Scientist: How does a small helical binder grip a site made mostly of loops, where aromatic rings sit among acids and hydroxyl groups? The target is magnesium-dependent phosphatase-1 from Lipomycetaceae.

Target sequence: MVNSDESFPKIVVFDLDYTLWQCWCDTHISPPVSRSKSDNAIVDRYGSQMAFYKDVPEILAHLKQNGIKVAAASRTCAPDVAKKMLSLLHVGGTRAIDHFEVLEIYPGSKITHFNFIQKQTGIEYHDMLFFDDETRNKEVEHRLGVKFIFVTEGVTWELYHQAIEEWRDHKKHRKSSK

Starting binder: QSLEELEEQLYDFYAQLERLQRQFRKVSRSGNEEERADIRARILRVREAIREVERRMERRAAQ

Modelled complex:
């Protein structure tokens, strides 16, 4: 049995662009996209390649192995490209897209994305952990209580472990007096 | 440059980005490749500006 005294979020929510991969898929990627012949990467119509940040596949595998759900929350105006990239990239022997319980991929405030994630999963906002490279999306913490983690160089193991500790502290102090 | 000034810049850039993204979706339906490329370039420039403001805000928050 996993150590039940150590709490984990019930769902981890990722932005996509500059969080899981180093591009804006609506501007840097020119569809159609296909899988690279040699690497865990996609190739666009002009031969540009794109892959996950180095640690992302292992982190997604880790989340699945530990029964932690995963969702995407992305504002991209190219949702079909984003979904195709997730379907072509791999985590071990499976498609990356199959690691996501929920995909919320469309323009607009992420308050909407998180409302639908909560509705679809029944997971409370305080049990969520959110990674995003844009400071404007911190509003989900202020308005909903989702723990927000600012990403500067993509999701790494170091950032992930720090984020789990911050989430635990946030949850522990949620009821502290003002 | 103050954190308040950086936040104001960020707000303005995001408003600009949202307008450009709406234009890009509209132009993508029309098929005018030159216009699509122009708007795409403008979007990229604004996004790079946003990231620079965010890096400055992050450095200031670390001080």
């Amino acid at each position: 049995m996993v150590n039940s005294d150590e709490s984990f979020p019930k769902i981890v929510v990722f932005d996509l662009d500059y969080t899981l991969w180093q591009c804006w898929c609506d501007t840097h990627i020119s569809p159609p996209v296909s899988r690279s012949k040699s690497d865990n990467a996609i190739v666009d119509r002009y031969g540009s390649q794109m892959a996950f940040y180095k640690d992302v596949p292992e982190i997604l595998a880790h989340l699945k192995q530990n029964g932690i759900k995963v969702a995407a929350a992305s504002r991209t105006c190219a949702p079909d490209v984003a979904k195709k990239m997730l379907s072509l990239l791999h985590v071990g022997g499976t498609r990356a897209i199959d690691h996501f319980e929920v995909l919320e991929i469309y323009p607009g405030s992420k308050i909407t994305h998180f409302n639908f994630i909560q509705k679809q999963t029944g997971i409370e906002y305080h049990d969520m952990l959110f990674f995003d490279d844009e400071t404007r999306n911190k509003e989900v913490e202020h308005r909903l209580g989702v723990k927000f983690i600012f990403v500067t160089e993509g999701v790494t193991w170091e950032l992930y472990h720090q984020a789990i500790e911050e989430w635990r502290d946030h949850k522990k102090h949620r009821k502290s007096s003002k | 440059q103050s954190l308040e000034e950086l936040e104001e810049q960020l707000y303005d850039f995001y408003a600009q980005l949202e307008r450009l993204q709406r234009q890009f979706r509209k132009v993508s339906r029309s098929g005018n490749e030159e216009e699509r490329a122009d708007i795409r370039a403008r979007i990229l420039r604004v996004r790079e500006a946003i990231r620079e403001v965010e890096r400055r805000m992050e450095r200031r928050a670390a001080q």

Colleague: It has to combine nonpolar contact with well-placed polar partners. All structures and binding effects here are predictions, not measurements. Each mutant is compared with the reference, the best design so far.

Scientist: What does replacing the binder's Glu58 with Ala, in helix 2, do?

Colleague: It is predicted to be harmless, without gain, so the reference stays. Both side chains touch the target's Phe150, suggesting the acid is dispensable.

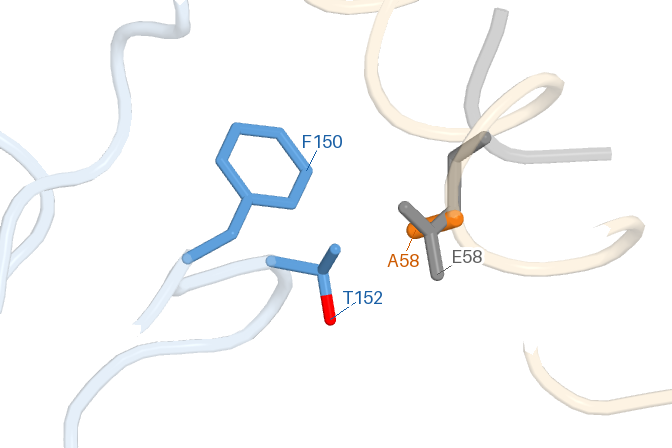
Glu58 to Ala near Phe150 and Thr152, with the old side chain gray, the new one orange and target residues blue. Each close-up shows one of several predicted models, with close polar atoms joined by dashes; the text goes by what most predictions agree on, which may be fewer bonds.

Scientist: And Glu18 to Met in helix 1, with Arg47 to Tyr and Glu48 to Gln in helix 2?

Colleague: That is predicted to be very harmful. Glu18 and Arg47 lose the charges that pair with the target's Arg136 and Asp26, but no reliable binding position emerges, so the cause is uncertain.

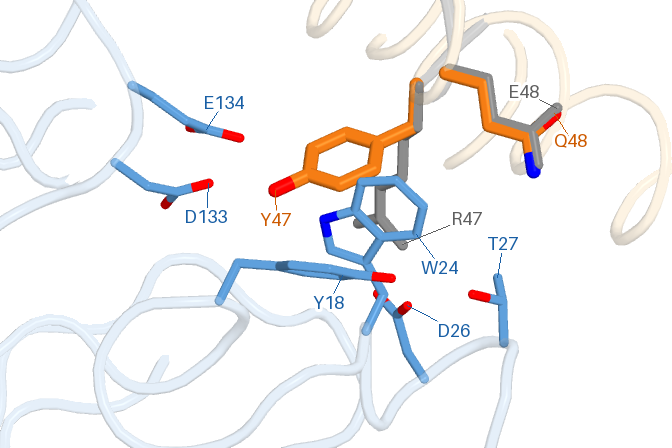
Arg47 to Tyr and Glu48 to Gln, overlaid on the reference pose near Trp24 and Asp26.

Scientist: What about Ile43 to Ala, Leu44 to Met and Arg47 to Thr?

Colleague: Great harm is predicted, with no dependable pose. The original residues cover the target's Trp24, Thr27 and His28, and shortening two may leave that patch poorly filled.

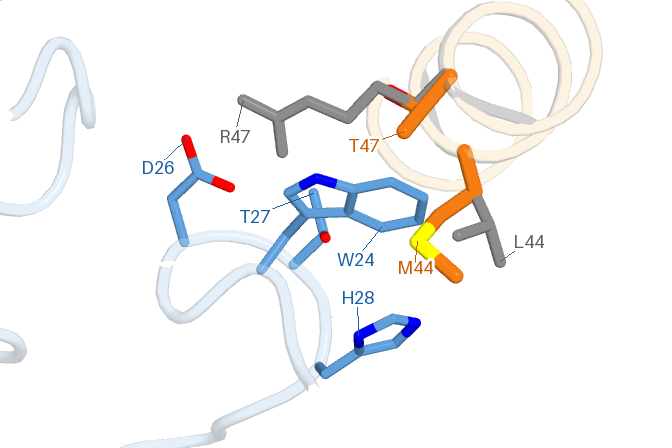
Arg47 to Thr and Leu44 to Met, overlaid on the reference pose near Trp24, Asp26, Thr27 and His28.

Scientist: Arg40 to Lys, Leu44 to Ile and Glu58 to Ala?

Colleague: These are predicted to be helpful, and all three enter the reference. Lys40 and Ala58 keep their contacts, while Ile44 meets the target's Thr27 and His28 instead of Trp24 and His28. Its branching may fit better, though no replacement is isolated as the cause.

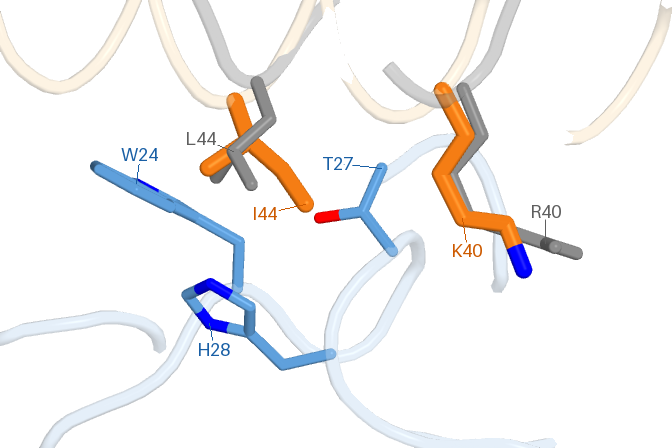
Leu44 to Ile and Arg40 to Lys beside Trp24, Thr27 and His28.

Scientist: Next, Ile44 to Val, Glu48 to Asp and Glu54 to Lys?

Colleague: The mutant is predicted to be very harmful, and its placement is unresolved. Glu54 hydrogen-bonds to the backbone and side chain of the target's Thr135. Lys cannot accept such bonds, though the two shortened residues may also matter.

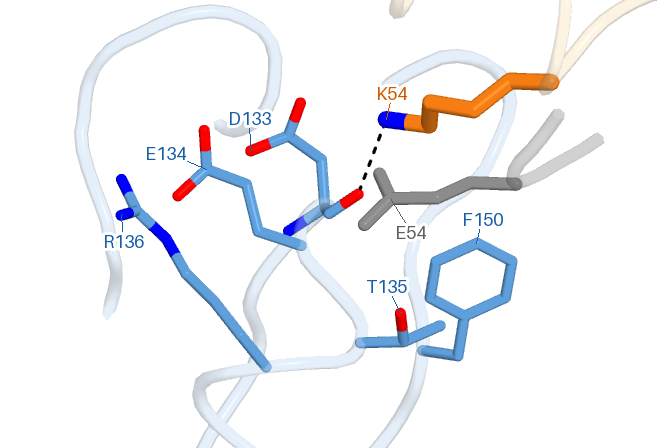
Glu54 to Lys near Glu134, Thr135 and Phe150.

Scientist: Leu10 to His in helix 1, with Arg47 to His and Glu54 to Val?

Colleague: Again the predicted harm is large, with no trustworthy pose. Leu10 only grazes the target, so losing the polar links from positions 47 and 54 seems the likelier cause.

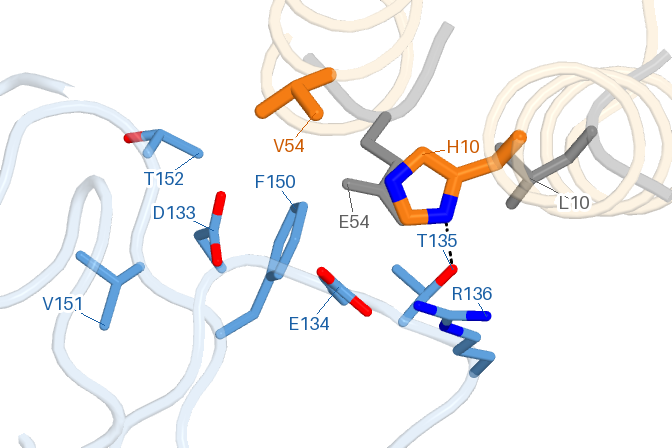
Glu54 to Val and Leu10 to His around Glu134, Thr135 and Arg136.

Scientist: How do Arg47 to Met, Glu54 to Gln and Arg55 to Met fare?

Colleague: They are predicted to be harmful. Met47 stays against the target's Trp24 but cannot bond to Asp26 or Thr27. Gln54 bonds to the backbone of Asp133 and Thr135, yet loses Thr135's hydroxyl and Phe150. Met55 reaching Thr152 apparently does not compensate.

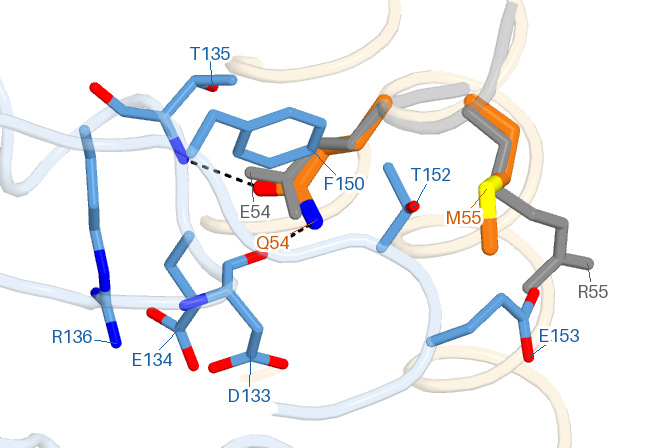
Glu54 to Gln and Arg55 to Met near Asp133, Thr135 and Thr152.

Scientist: Tyr14 to Met in helix 1, plus Ile44 to Met and Arg55 to Lys?

Colleague: The combination is predicted to be harmful, even though Lys55 gains a salt bridge to the target's Glu153. Met44 retains its neighbours, but Met14 touches only Arg136, whereas Tyr's broad ring also covers Glu134. That loss may contribute.

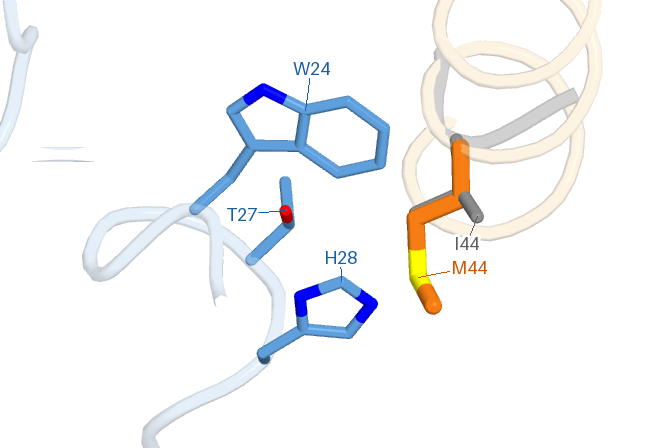
Ile44 to Met beside Trp24, Thr27 and His28.

Scientist: What if Arg47 to Gln is the only replacement?

Colleague: On this reference it is predicted to be very harmful. Arg47 lies against the target's Trp24, pairs with Asp26 and bonds to Thr27. The shorter, neutral Gln forfeits the salt bridge, which may explain why no convincing pose appears.

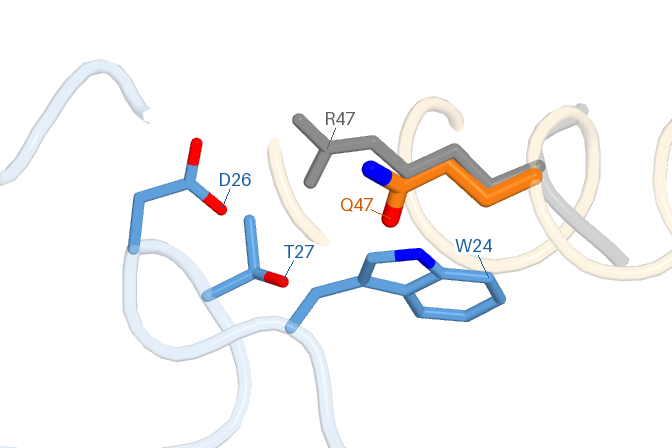
Arg47 to Gln, overlaid on the reference pose near Trp24, Asp26 and Thr27.

Scientist: Leu10 to Tyr, Ile44 to Val and Glu54 to His?

Colleague: The prediction is harmful, despite new hydrogen bonds from Tyr10 to the target's Thr135 and Arg136, and from Tyr14 to Glu134. The smaller Val44 hardly reaches Thr27 and His28, and His54 swaps the Thr135 backbone bond for one to Asp133. Either could offset the gains.

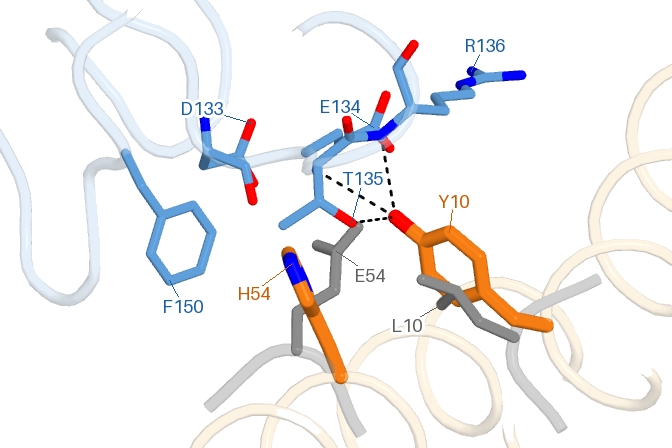
Glu54 to His and Leu10 to Tyr near Asp133, Thr135 and Arg136.

Scientist: And Tyr14 to Leu, Arg51 to Leu and Glu54 to Asp?

Colleague: These too are predicted to be harmful. Leu51 keeps the target's Tyr18 and Trp24 but gives up Arg's salt bridge to Asp133 and backbone bond to Thr152. Leu14 loses Glu134, Asp54 loses the Thr135 backbone bond, and Ile44 leaves His28, so blame is hard to assign.

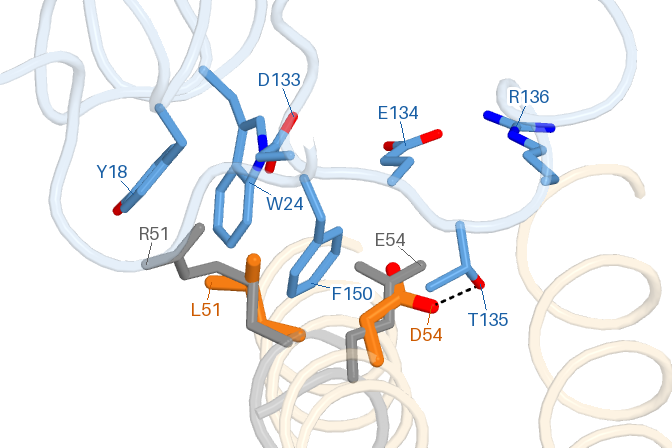
Glu54 to Asp and Arg51 to Leu among Tyr18, Trp24, Asp133 and Thr135.

Scientist: Leu10 to Ile, Ile43 to Phe and Arg51 to Leu?

Colleague: Severe harm is predicted, and the binder's position is uncertain. Leu51 again cannot pair with the target's Asp133, and the bulky Phe43 might crowd Thr27.

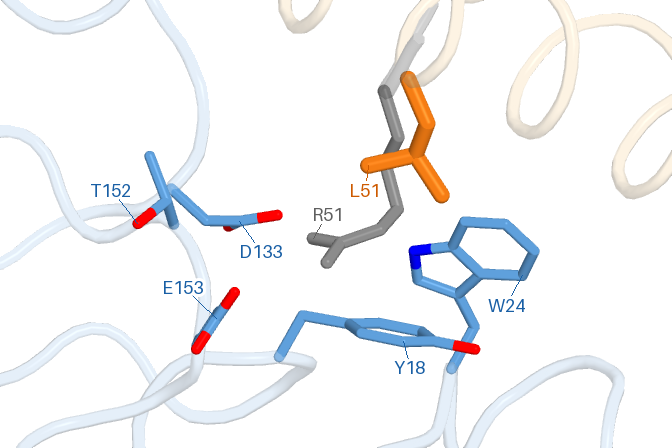
Arg51 to Leu near Tyr18, Trp24 and Asp133.

Scientist: What does Glu54 to Val do alone?

Colleague: It is predicted to be very harmful. Val still touches the target's Phe150 but loses Glu134 and both hydrogen bonds to Thr135. Nonpolar contact alone appears insufficient here.

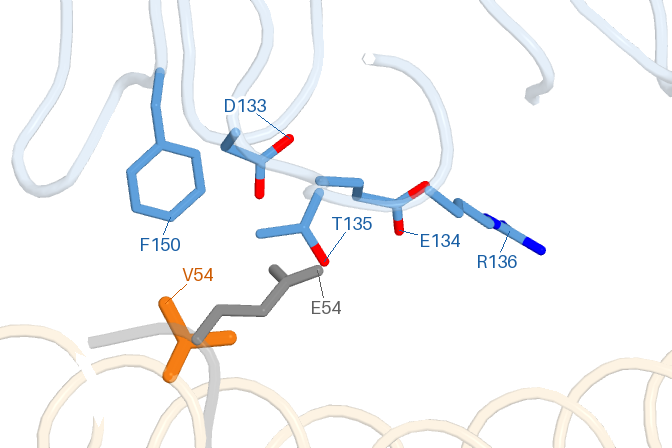
Glu54 to Val near Glu134, Thr135 and Phe150.

Scientist: Arg47 to Gln, Glu48 to Ile and Glu52 to Lys?

Colleague: Together they are predicted to be harmful. Gln47 keeps the target's Trp24 and Thr27 but loses Asp26, a plausible cost. Ile48 stays on Trp24, and position 52 has no lasting contact. Added contacts from the binder's Glu18, Gln21 and Lys40 do not rescue it.

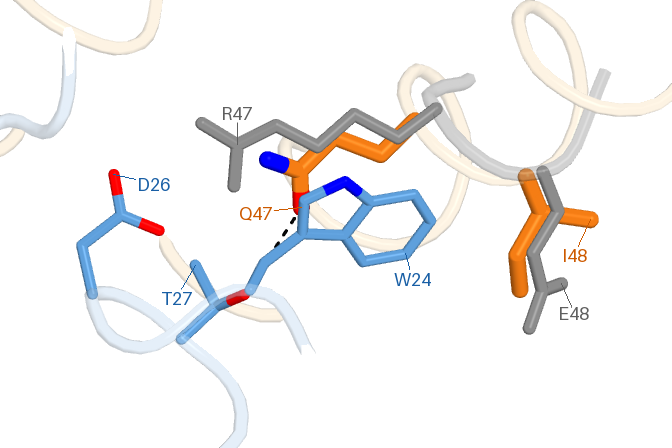
Arg47 to Gln and Glu48 to Ile beside Trp24, Asp26 and Thr27.

Scientist: And Glu48 to Ile by itself?

Colleague: That is predicted to be harmless, though no improvement, so Glu48 stays. Either side chain can rest against the target's Trp24. The binder's Glu18 pairs with Arg136 and its Gln21 meets Cys77, without evident benefit.

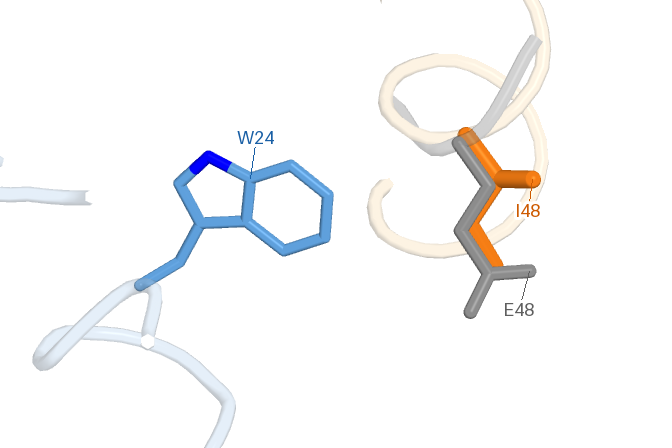
Glu48 to Ile beside Trp24.

Scientist: Tyr14 to Trp?

Colleague: The predicted effect is neutral, and Tyr14 stays. Both rings span the target's Glu134 and Arg136, which suggests that a broad aromatic face suits this spot.

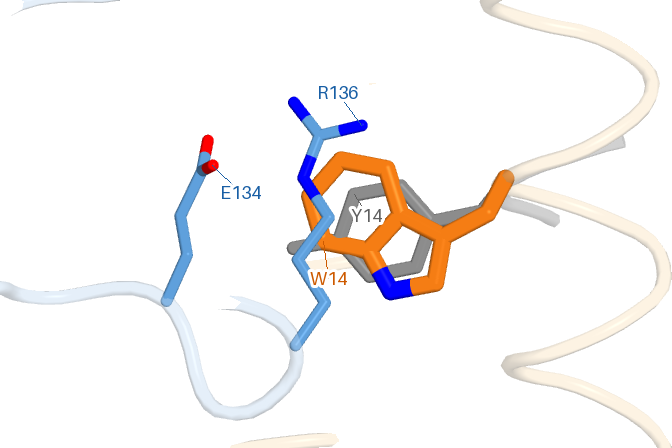
Tyr14 to Trp beside Glu134 and Arg136.

Scientist: Glu54 to Asn?

Colleague: This is predicted to be very helpful, and it becomes the reference. Asn preserves both bonds to the target's Thr135 and the contacts with Glu134 and Phe150, while the binder's Tyr14 gains hydrogen bonds to Glu134 and Arg136. Removing a negative charge near Asp133 and Glu134 may help. Geometry probably matters too, since Gln and Asp, in their combined mutants, each lose a Thr135 bond.

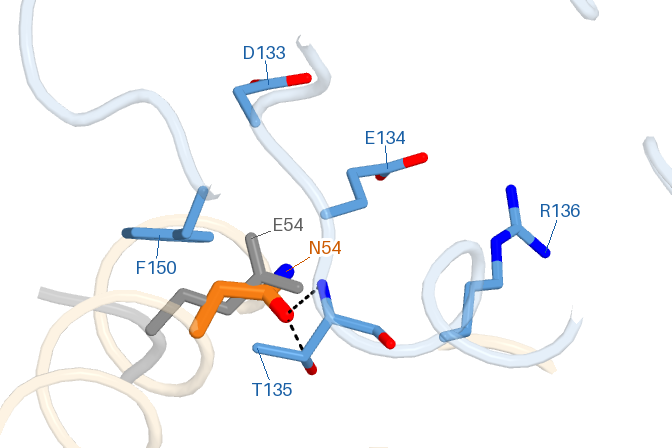
Glu54 to Asn near Asp133, Glu134, Thr135 and Phe150.

Scientist: Ile39 to Val, Arg47 to Gln and Arg55 to Ile?

Colleague: The set is predicted to be helpful and is kept. Gln47 stays against the target's Trp24 and now hydrogen-bonds to both Asp26 and Thr27. Ile55 trades a Glu153 salt bridge for contact with Thr152, while Val39 has no steady partner. The binder's Lys40 gains a bond to Ser30 and Gln21 touches Cys77, though Asn54 lies less closely against Thr135. Since Gln47 is predicted to be harmful earlier, its effect may depend on Asn54 or these accompanying replacements.

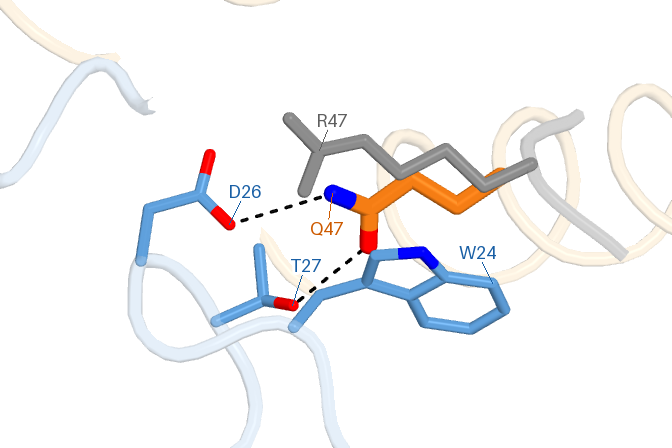
Arg47 to Gln beside Trp24, Asp26 and Thr27.

Scientist: Which design comes out best overall?

Colleague: That last one, predicted to be far better than the start, with a confidently modelled interface. It carries Val39, Lys40, Ile44, Gln47, Asn54, Ile55 and Ala58.

Final binder: QSLEELEEQLYDFYAQLERLQRQFRKVSRSGNEEERADVKARIIRVQEAIREVNIRMARRAAQ

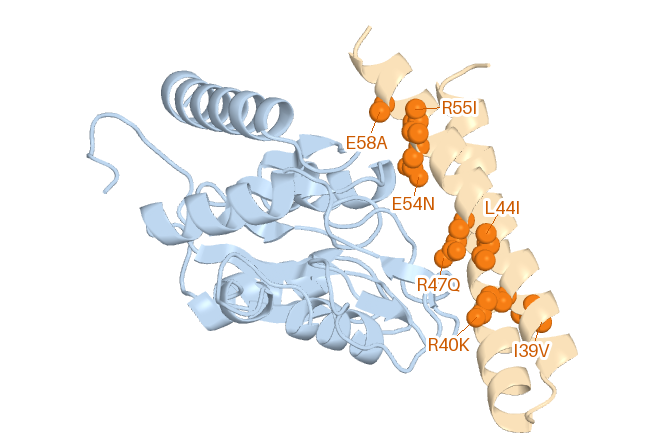
The final complex, with the target pale blue, the binder pale orange and side chains that differ from the start as orange spheres.

Scientist: So what does this target want from a binder?

Colleague: The predictions favor a helix 2 that rests against the target's aromatic rings while bonding to their polar neighbours. The clearest preference is Asn at binder position 54, bonding twice to Thr135. Position 47 favors a polar link to Asp26, through Arg or, in the final context, Gln. Arg51 suits Tyr18, Trp24 and Asp133, and Ile44 suits Thr27 and His28, though neither is tested alone. Helix 1 favors an aromatic residue at 14, across Glu134 and Arg136. Positions 48 and 58 tolerate nonpolar replacements. Avoid Val at 54, and be wary of shrinking 44, making 47 or 51 nonpolar, or assuming that a replacement behaves alike in every background.